# An antibody Fv against a Sphingomonas MmcQ/YjbR family protein

The binder covers a surface of helices and loops on a MmcQ/YjbR family DNA-binding protein from Sphingomonas. A hydrophobic helix end runs into a proline-containing loop, a neighbouring helix offers acidic side chains, and a short helix leads into a glycine-rich tail.

Target sequence: MTDVSPVLARVRAVALLLPDVEERTQDGHSFVVGDAAFVRVRDGENGAAVVQVLDDVHHWADVAIGADTDWTLVEDRIAHSWELAAPRDLLEAGGR

Starting antibody Fv: VH: QVQLVQSGAEVKKPGASVKVSCKASGYTFSFFRLHWVRQAPGQGLEWMGYIFPATDSTSYHQNFKDRVTMTRDTSISTAYMELSRLRSDDTAVYYCARASFGKEALIALDIWGQGTTVTVSS VL: DIVMSQSPSSLSASVGDRVTITCKSSQSIFFEYQNKNLLAWYQQKPGKSPKLLIYWASNRASGVPDRFSGSGSGTDFTLTISSLQPEDFATYYCQQSLSPPTFGQGTKLEIK

Predicted complex (target, then binder):
């Protein structure tokens, strides 16, 4: 079980590397591109952190977070979710 | 230090294929598009395409779309460009270059590999 | 593709001179989403990889001397070297990235 603060700090550091990302804190901790949320960090049962990202059908999916988490995989899931949520004009710049 | 290190020079016959590697170090490999750009002897720069390693998404210039494949292996921070059905006018230096999707959406090629010379001759 | 046309194709200048290179795009490269012109300038010395000098038309990349400056918007862009140094002998390329990236044909700068 992992405290939410270190997980949120790690997710924030990664998510803000992506273009046009802002953090929203009004309804928990989420990260948006444009106006679309693509990552959420929530308190789970017993205070354990839950990270959620979009899947290929634009549904929220949980990402397993624990002591042996492969953060490379989590980061790839975050980047994938950003690409699903990002506005078309942003994605098309630079040859898309 | 941020760098891109490419595989060594290749000599090929017409009709063959070549696969060039580009190993990244010093940054979060998955989060930056990697572009491939070539330069024929005495000529300018020609964009071939890119890969986004985090999602494995690719975009190819129409001139190469049916002959080029861009792939990556994130476990070793390495991207690959394979060009098939080589012709003599494919003789060029092939570069990989990083373009940022970072905080400022820097869509310029800020880090370049050293280049890989590919010579196609009979 | 957006065509990038550079002028001149080559020039000779002396150390200390002010040098201006122009680049025109076949259509506007202003990216409305970020309010930026997606224009970059590169320096390439013989046998070497290109080096980024300027991005977003006017922003110097890290480590680039302040004698290099970029200006322009829309379709018309300029690279200026305010006091030419011996190490500035190179070919210079502009590049747009609003669409599939394209490069100008290059400007070869020779030092007298």
């Amino acid at each position: 079980m992992t405290d939410v603060s270190p997980v949120l700090a790690r997710v924030r550091a990664v998510a803000l590397l992506l273009p046009d990302v802002e953090e929203r804190t009004q309804d928990g901790h989420s990260f948006v591109v444009g106006d679309a949320a693509f990552v959420r960090v929530r308190d789970g049962e017993n205070g354990a952190a839950v990270v959620q990202v979009l899947d290929d059908v634009h549904h929220w999916a949980d990402v397993a977070i624990g002591a042996d988490t492969d953060w490379t995989l989590v980061e790839d899931r975050i980047a994938h979710s950003w690409e699903l949520a990002a506005p078309r004009d942003l994605l098309e710049a630079g040859g898309r | 230090q941020v760098q891109l290190v490419q595989s060594g020079a290749e000599v090929k016959k017409p009709g063959a294929s070549v696969k060039v590697s580009c190993k990244a170090s010093g940054y979060t490999f998955s989060f930056f598009r990697l572009h491939w750009v070539r330069q024929a002897p005495g000529q300018g720069l020609e964009w071939m395409g890119y890969i986004f390693p985090a999602t494995d998404s690719t975009s190819y210039h129409q001139n190469f779309k049916d002959r080029v494949t861009m792939t990556r292996d994130t476990s070793i921070s390495t991207a690959y460009m394979e060009l098939s059905r080589l012709r003599s006018d494919d003789t060029a230096v092939y570069y990989c270059a990083r373009a940022s999707f970072g905080k400022e959406a820097l869509i310029a090629l800020d880090i370049w590999g050293q280049g890989t010379t590919v010579t196609v001759s009979s | 593709d957006i065509v990038m046309s550079q002028s001149p194709s080559s020039l000779s200048a002396s150390v200390g001179d002010r040098v201006t290179i122009t680049c025109k795009s076949s259509q506007s490269i202003f990216f409305e989403y970020q309010n930026k012109n997606l224009l970059a300038w590169y320096q390439q010395k013989p046998g070497k990889s290109p080096k980024l000098l300027i991005y977003w038309a006017s922003n110097r990349a890290s480590g680039v001397p302040d004698r290099f400056s970029g200006s322009g918007s829309g379709t018309d862009f300029t690279l200026t070297i305010s006091s030419l140094q011996p190490e500035d002998f190179a070919t210079y390329y502009c590049q747009q990235s609003l669409s599939p990236p394209t490069f100008g044909q290059g400007t070869k700068l020779e030092i007298k």

All structures and changes in binding described here are predicted, not measured. Numbering is sequential along each chain and follows no antibody scheme. Each round starts from the best design so far, called the parent.

## The short helix and the proline loop

Round 1 makes light-chain F31->R in CDR-L1, and the variant's predicted binding falls far below the parent's. The phenylalanine rests against target D89 and A93, whereas the arginine variant cannot be placed reliably on the target. A nearby aspartate seems insufficient reason to trade this ring for a flexible, charged side chain.

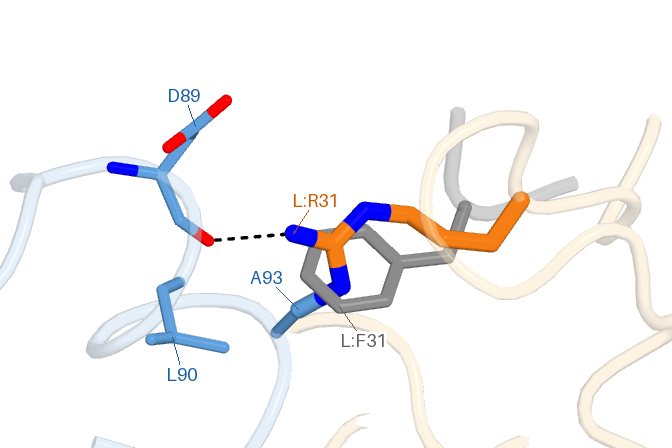
Light-chain F31->R beside target D89, L90 and A93, with the old side chain gray, the new one orange and target residues blue. Here and below, any dashes link polar atoms that lie close in one sampled model; the discussion ignores those that don't recur across predictions.

Carrying heavy-chain F101->Q in CDR-H3, the round 2 design is predicted to be a far stronger binder than the parent. Glutamine keeps the packing against target P19 and adds a hydrogen bond to the backbone of target L17, which a phenyl ring cannot make. Heavy-chain T28 and F52 now reach target L17 and A79 respectively, and heavy-chain G102 forms a backbone hydrogen bond with target D20.

Heavy-chain R33 also moves clear of the like-charged target R96, although light-chain S99 loses its backbone bond to target G95. The gain plausibly comes from better anchoring of CDR-H3, and this variant becomes the parent.

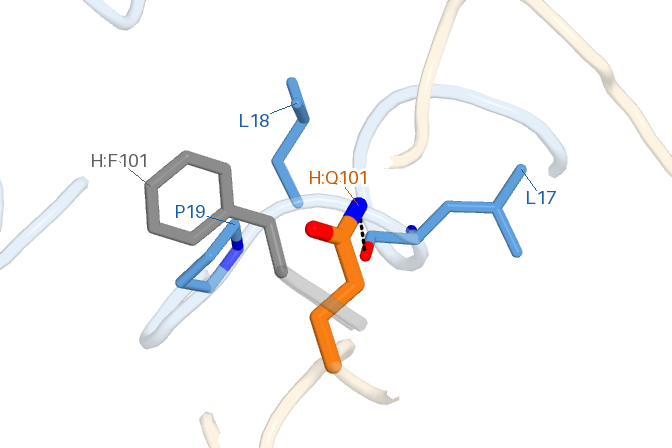
Heavy-chain F101->Q beside target L17, L18 and P19, with the old binder overlaid on the new pose.

In round 3, our computational screen predicts that heavy-chain G102->N/light-chain S99->R greatly weakens binding. In the parent, the glycine's backbone bonds to those of target L17 and D20, while the CDR-L3 serine only grazes target G94 and G95. The variant has no dependable pose, and this round cannot separate the two changes.

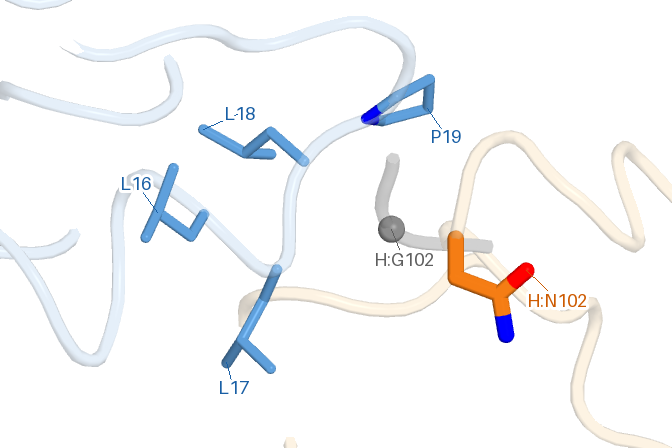
Heavy-chain G102->N overlaid on the parent's pose, with target L16, L17, L18 and P19.

If heavy-chain F52->R/G102->V is made, as in round 4, the binder is expected to bind far worse. The pair removes a CDR-H2 ring from target A79 and E83 and puts a branched side chain where the glycine meets the proline loop. Either could be harmful, and no trustworthy complex emerges to say which.

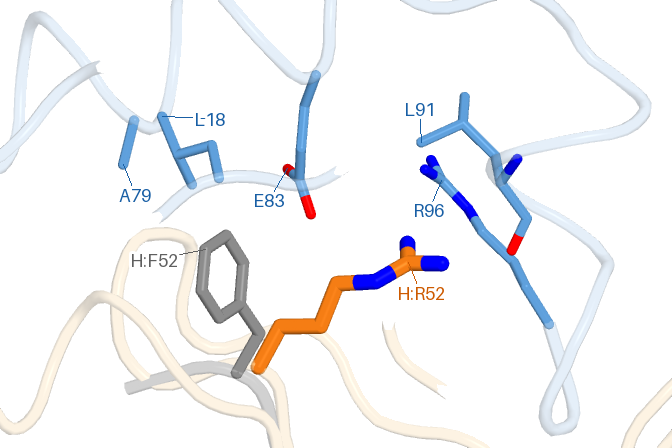
Heavy-chain F52->R overlaid on the parent's pose, with target L18, A79, E83, L91 and R96.

Round 5 tests heavy-chain G102->N alone, and its predicted binding underperforms the parent's by a wide margin. Placement is again uncertain, so this change is damaging even without its round 3 partner. Glycine has no side chain and allows unusual backbone angles, which may be what lets it approach target L17 and D20 so closely.

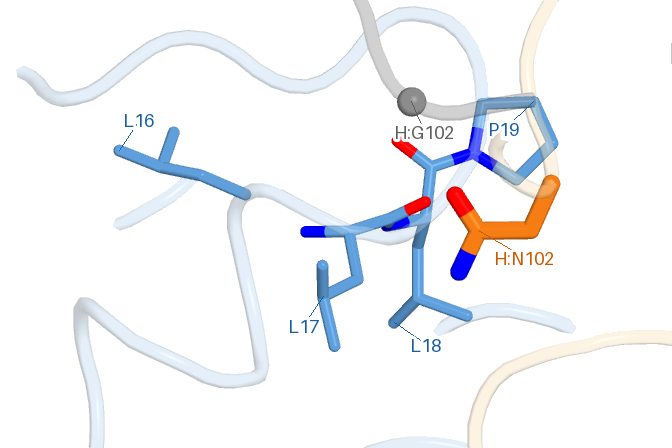
The single change heavy-chain G102->N overlaid on the parent's pose, near target L16 through P19.

## The hydrophobic patch and the tail

With heavy-chain F31->H/light-chain F31->D, the round 6 design is predicted to be a far weaker binder. The heavy-chain ring, in CDR-H1, lies against target V14, L17, L18, E75 and A79, and the light-chain ring against target D89 and A93. The variant finds no convincing pose. A polar histidine in a largely greasy patch and an aspartate beside another aspartate are both plausible causes.

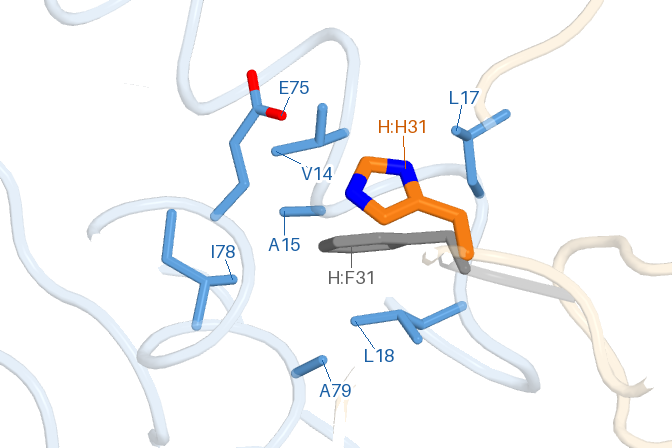
Heavy-chain F31->H overlaid on the parent's pose, among target residues including V14, L17, L18, E75 and A79.

In round 7, the screen predicts that light-chain P101->T weakens binding. This CDR-L3 proline sits against target G94, which threonine only brushes. Proline's rigid ring probably helps shape the loop against a stretch of target that offers little but backbone.

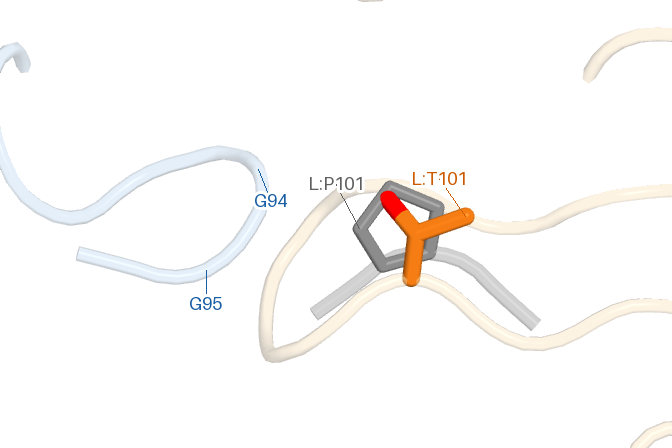
Light-chain P101->T beside target G94 and G95.

If heavy-chain Y50->T is made in CDR-H2, as in round 8, binding is expected to be far worse. Tyrosine lies against target G95 and R96, and with threonine the complex cannot be modelled with confidence. The shorter side chain probably cannot replace the broad aromatic surface supporting the tail.

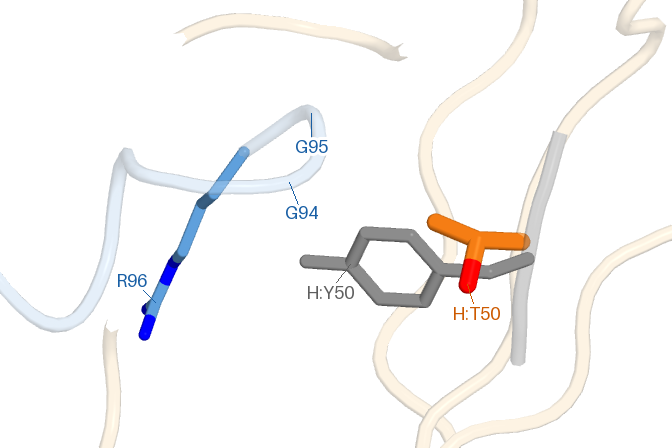
Heavy-chain Y50->T overlaid on the parent's pose, with target G94, G95 and R96.

The round 9 variant, heavy-chain F32->I in CDR-H1, underperforms the parent in predicted binding. Phenylalanine touches target L17, while isoleucine makes no lasting contact. Heavy-chain Q101 also loses its packing on target P19, and heavy-chain G102 its bond to target D20, suggesting that the ring helps position CDR-H3. New contacts from heavy-chain F52 to target W82 and from light-chain S99 to target G95 apparently do not compensate.

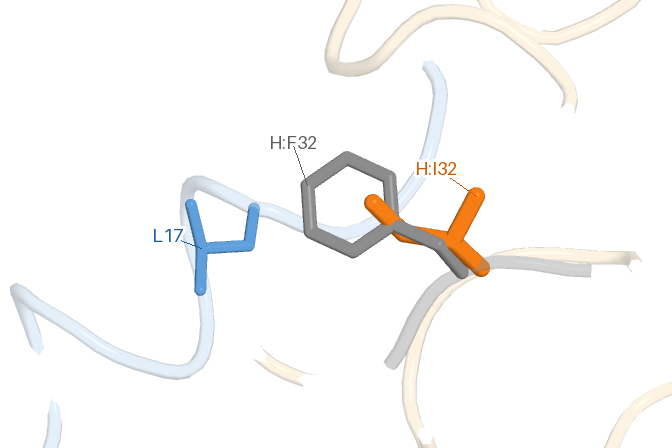
Heavy-chain F32->I beside target L17.

## The acidic helix and its neighbours

Carrying heavy-chain F52->H, the round 10 design is predicted to bind far more weakly than the parent. Phenylalanine covers target A79 and E83, and the histidine variant has no reliable placement. Histidine is also aromatic but is smaller and more polar, so this site seems to need hydrophobic surface as well as a ring.

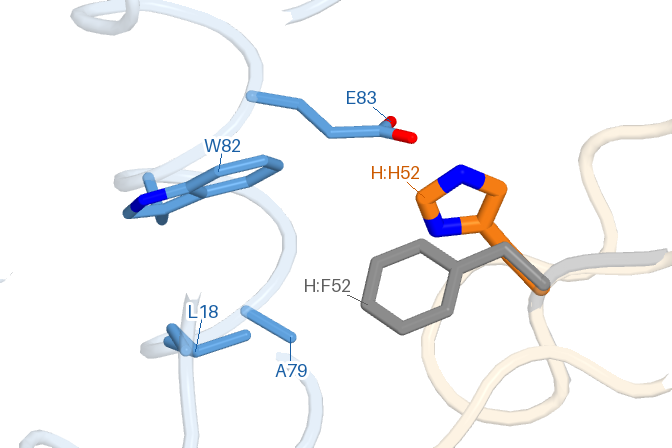
Heavy-chain F52->H overlaid on the parent's pose, with target L18, A79, W82 and E83.

In round 11, the screen predicts that heavy-chain T28->Q/light-chain S99->V sharply weakens binding. The CDR-H1 threonine contacts target L17, while the serine only skims the tail. These modest contacts do not explain so large a loss, and the variant gives no dependable structure to inspect.

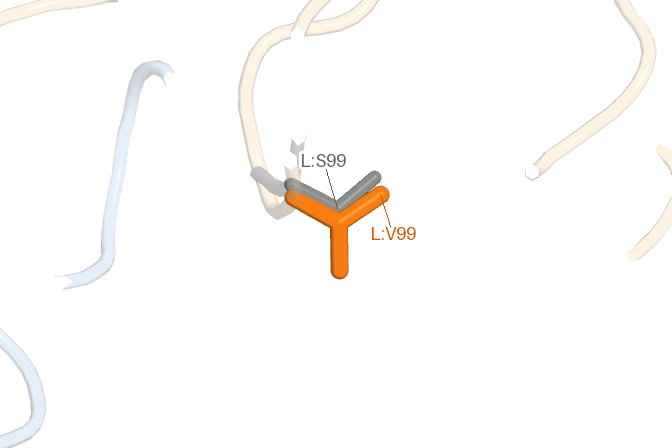
Light-chain S99->V overlaid on the parent's pose, with no target residue near enough to draw.

If heavy-chain A54->H is made in CDR-H2, as in round 12, the binder is expected to bind far worse. Alanine's methyl group sits against target D76, and the variant's pose is uncertain. There may be too little room against this helix for an imidazole ring.

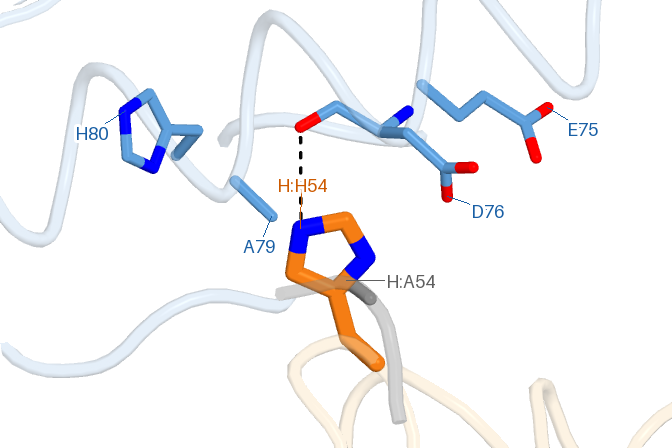
Heavy-chain A54->H beside target E75, D76, A79 and H80.

The round 13 variant, heavy-chain F31->L, outperforms the parent in predicted binding. Leucine retains target V14 and L17 but gives up L18, E75 and A79. Heavy-chain T28 also leaves target L17, and heavy-chain R33 again approaches target R96. The contacts alone do not explain the gain, though a smaller side chain that stays hydrophobic may fit with less strain. The new parent carries heavy-chain F31->L/F101->Q.

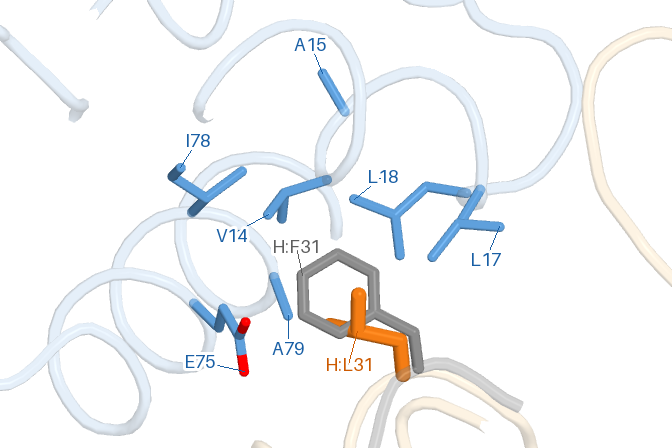
Heavy-chain F31->L among target residues including V14, L17, L18, E75 and A79.

With heavy-chain A54->Y, the round 14 design is predicted to be a far weaker binder than this parent. A bulky ring replaces the methyl group against target D76, and no credible pose results. Together with the histidine variant, this points to a size limit.

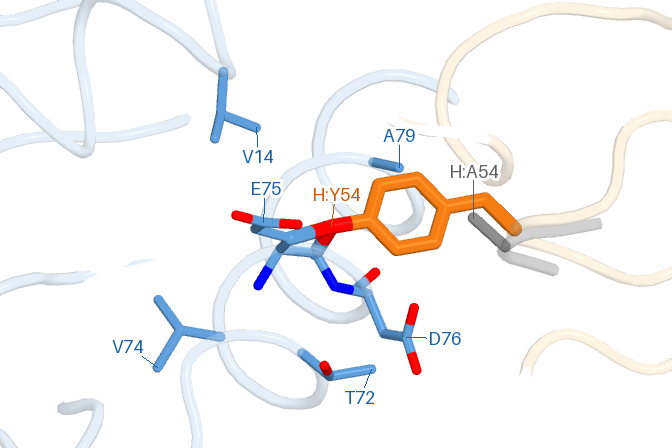
Heavy-chain A54->Y among target residues including E75, D76 and A79.

In round 15, the screen predicts that heavy-chain A54->K/S57->Y greatly weakens binding. Lysine could in principle pair with target D76, but it is much longer than the alanine resting there. Tyrosine, meanwhile, replaces a CDR-H2 serine that hydrogen-bonds to target E83. Crowding at either position is plausible, but the variant cannot be placed securely and the effects remain entangled.

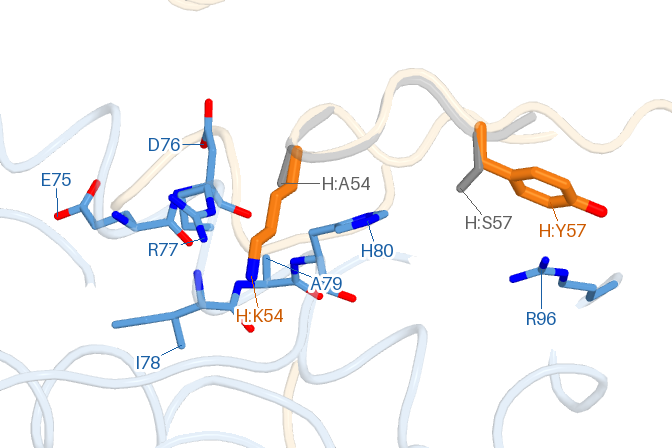
Heavy-chain A54->K/S57->Y overlaid on the parent's pose, with target E75 through H80 and R96.

## Between the proline loop and the short helix

If heavy-chain I107->F/light-chain Y33->R is made, as in round 16, the binder is expected to bind better. The CDR-H3 isoleucine has no consistent target contact, whereas phenylalanine reaches target P19, L90, A93 and G94. In CDR-L1, tyrosine hydrogen-bonds to target D20 and the G34 backbone and lies against D20, P87 and L90. Arginine keeps only P87 of these, but adds packing and a salt bridge with target D89.

Nearby, light-chain F31 shifts from target A93 to L90, which heavy-chain L106 no longer touches. Both the added hydrophobic packing and the charge pair could contribute, and neither change is tested alone. Both pass into the parent.

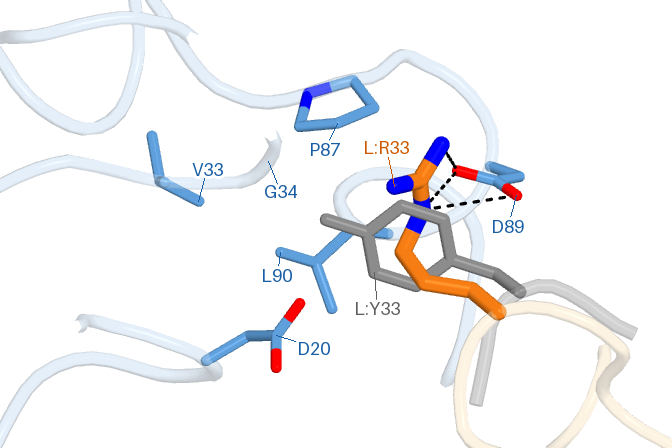
Light-chain Y33->R among target residues including D20, G34, P87, D89 and L90.

The round 17 variant, heavy-chain Q101->L, falls far short of the parent in predicted binding. Leucine still touches target P19 but cannot hydrogen-bond to the target L17 backbone, and light-chain F31 regaining target A93 does not offset the change. Both phenylalanine and leucine fare much worse than glutamine here, which suggests that the hydrogen bond matters.

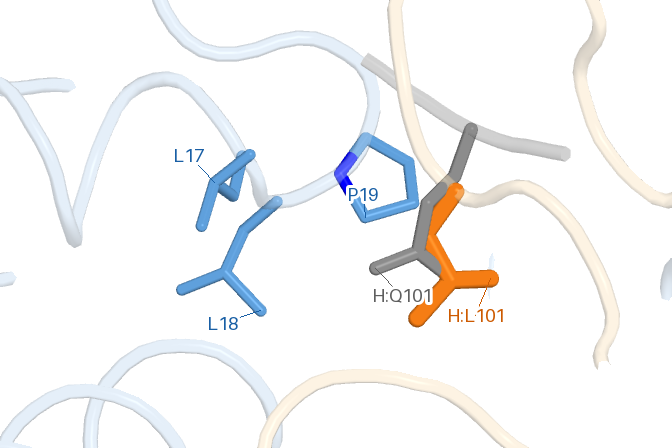
Heavy-chain Q101->L beside target L17, L18 and P19.

## The whole interface

The best design is the round 16 variant, which combines heavy-chain F31->L/F101->Q/I107->F with light-chain Y33->R. It is predicted to bind far better than the starting design, and its interface is modelled with confidence.

Final sequence: VH: QVQLVQSGAEVKKPGASVKVSCKASGYTFSLFRLHWVRQAPGQGLEWMGYIFPATDSTSYHQNFKDRVTMTRDTSISTAYMELSRLRSDDTAVYYCARASQGKEALFALDIWGQGTTVTVSS VL: DIVMSQSPSSLSASVGDRVTITCKSSQSIFFERQNKNLLAWYQQKPGKSPKLLIYWASNRASGVPDRFSGSGSGTDFTLTISSLQPEDFATYYCQQSLSPPTFGQGTKLEIK

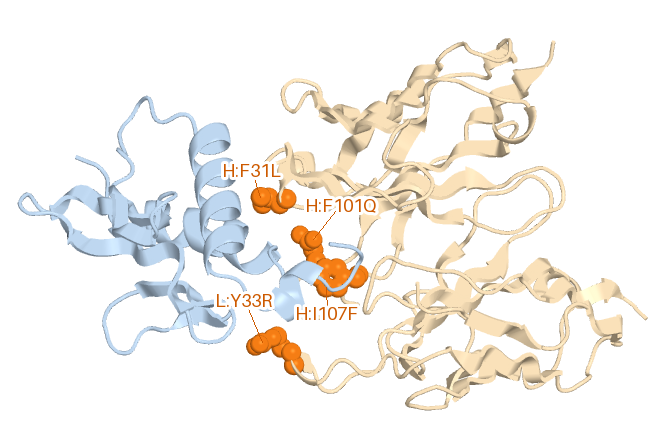
The final complex, with the target pale blue, the binder pale orange and side chains that differ from the start as orange spheres.

At the target's proline loop, the predictions favor a binder that satisfies exposed backbone, with glutamine at heavy-chain 101 and glycine at 102. Around target V14 and L17 they favor hydrophobic side chains, namely leucine at heavy-chain 31 and phenylalanine at 32. The acidic helix suits phenylalanine at heavy-chain 52 and a small alanine at 54, while heavy-chain S30, T55 and S57 supply hydrogen bonds to its carboxylates.

Along the tail, the predictions favor the rings of heavy-chain Y50 and light-chain P101. At the short helix they favor keeping light-chain F31 and adding, as a pair, phenylalanine at heavy-chain 107 and arginine at light-chain 33. They argue against bulk at heavy-chain 54 or 102, a nonpolar side chain at heavy-chain 101, arginine at light-chain 31, and smaller replacements for the rings at heavy-chain 32, 50 and 52.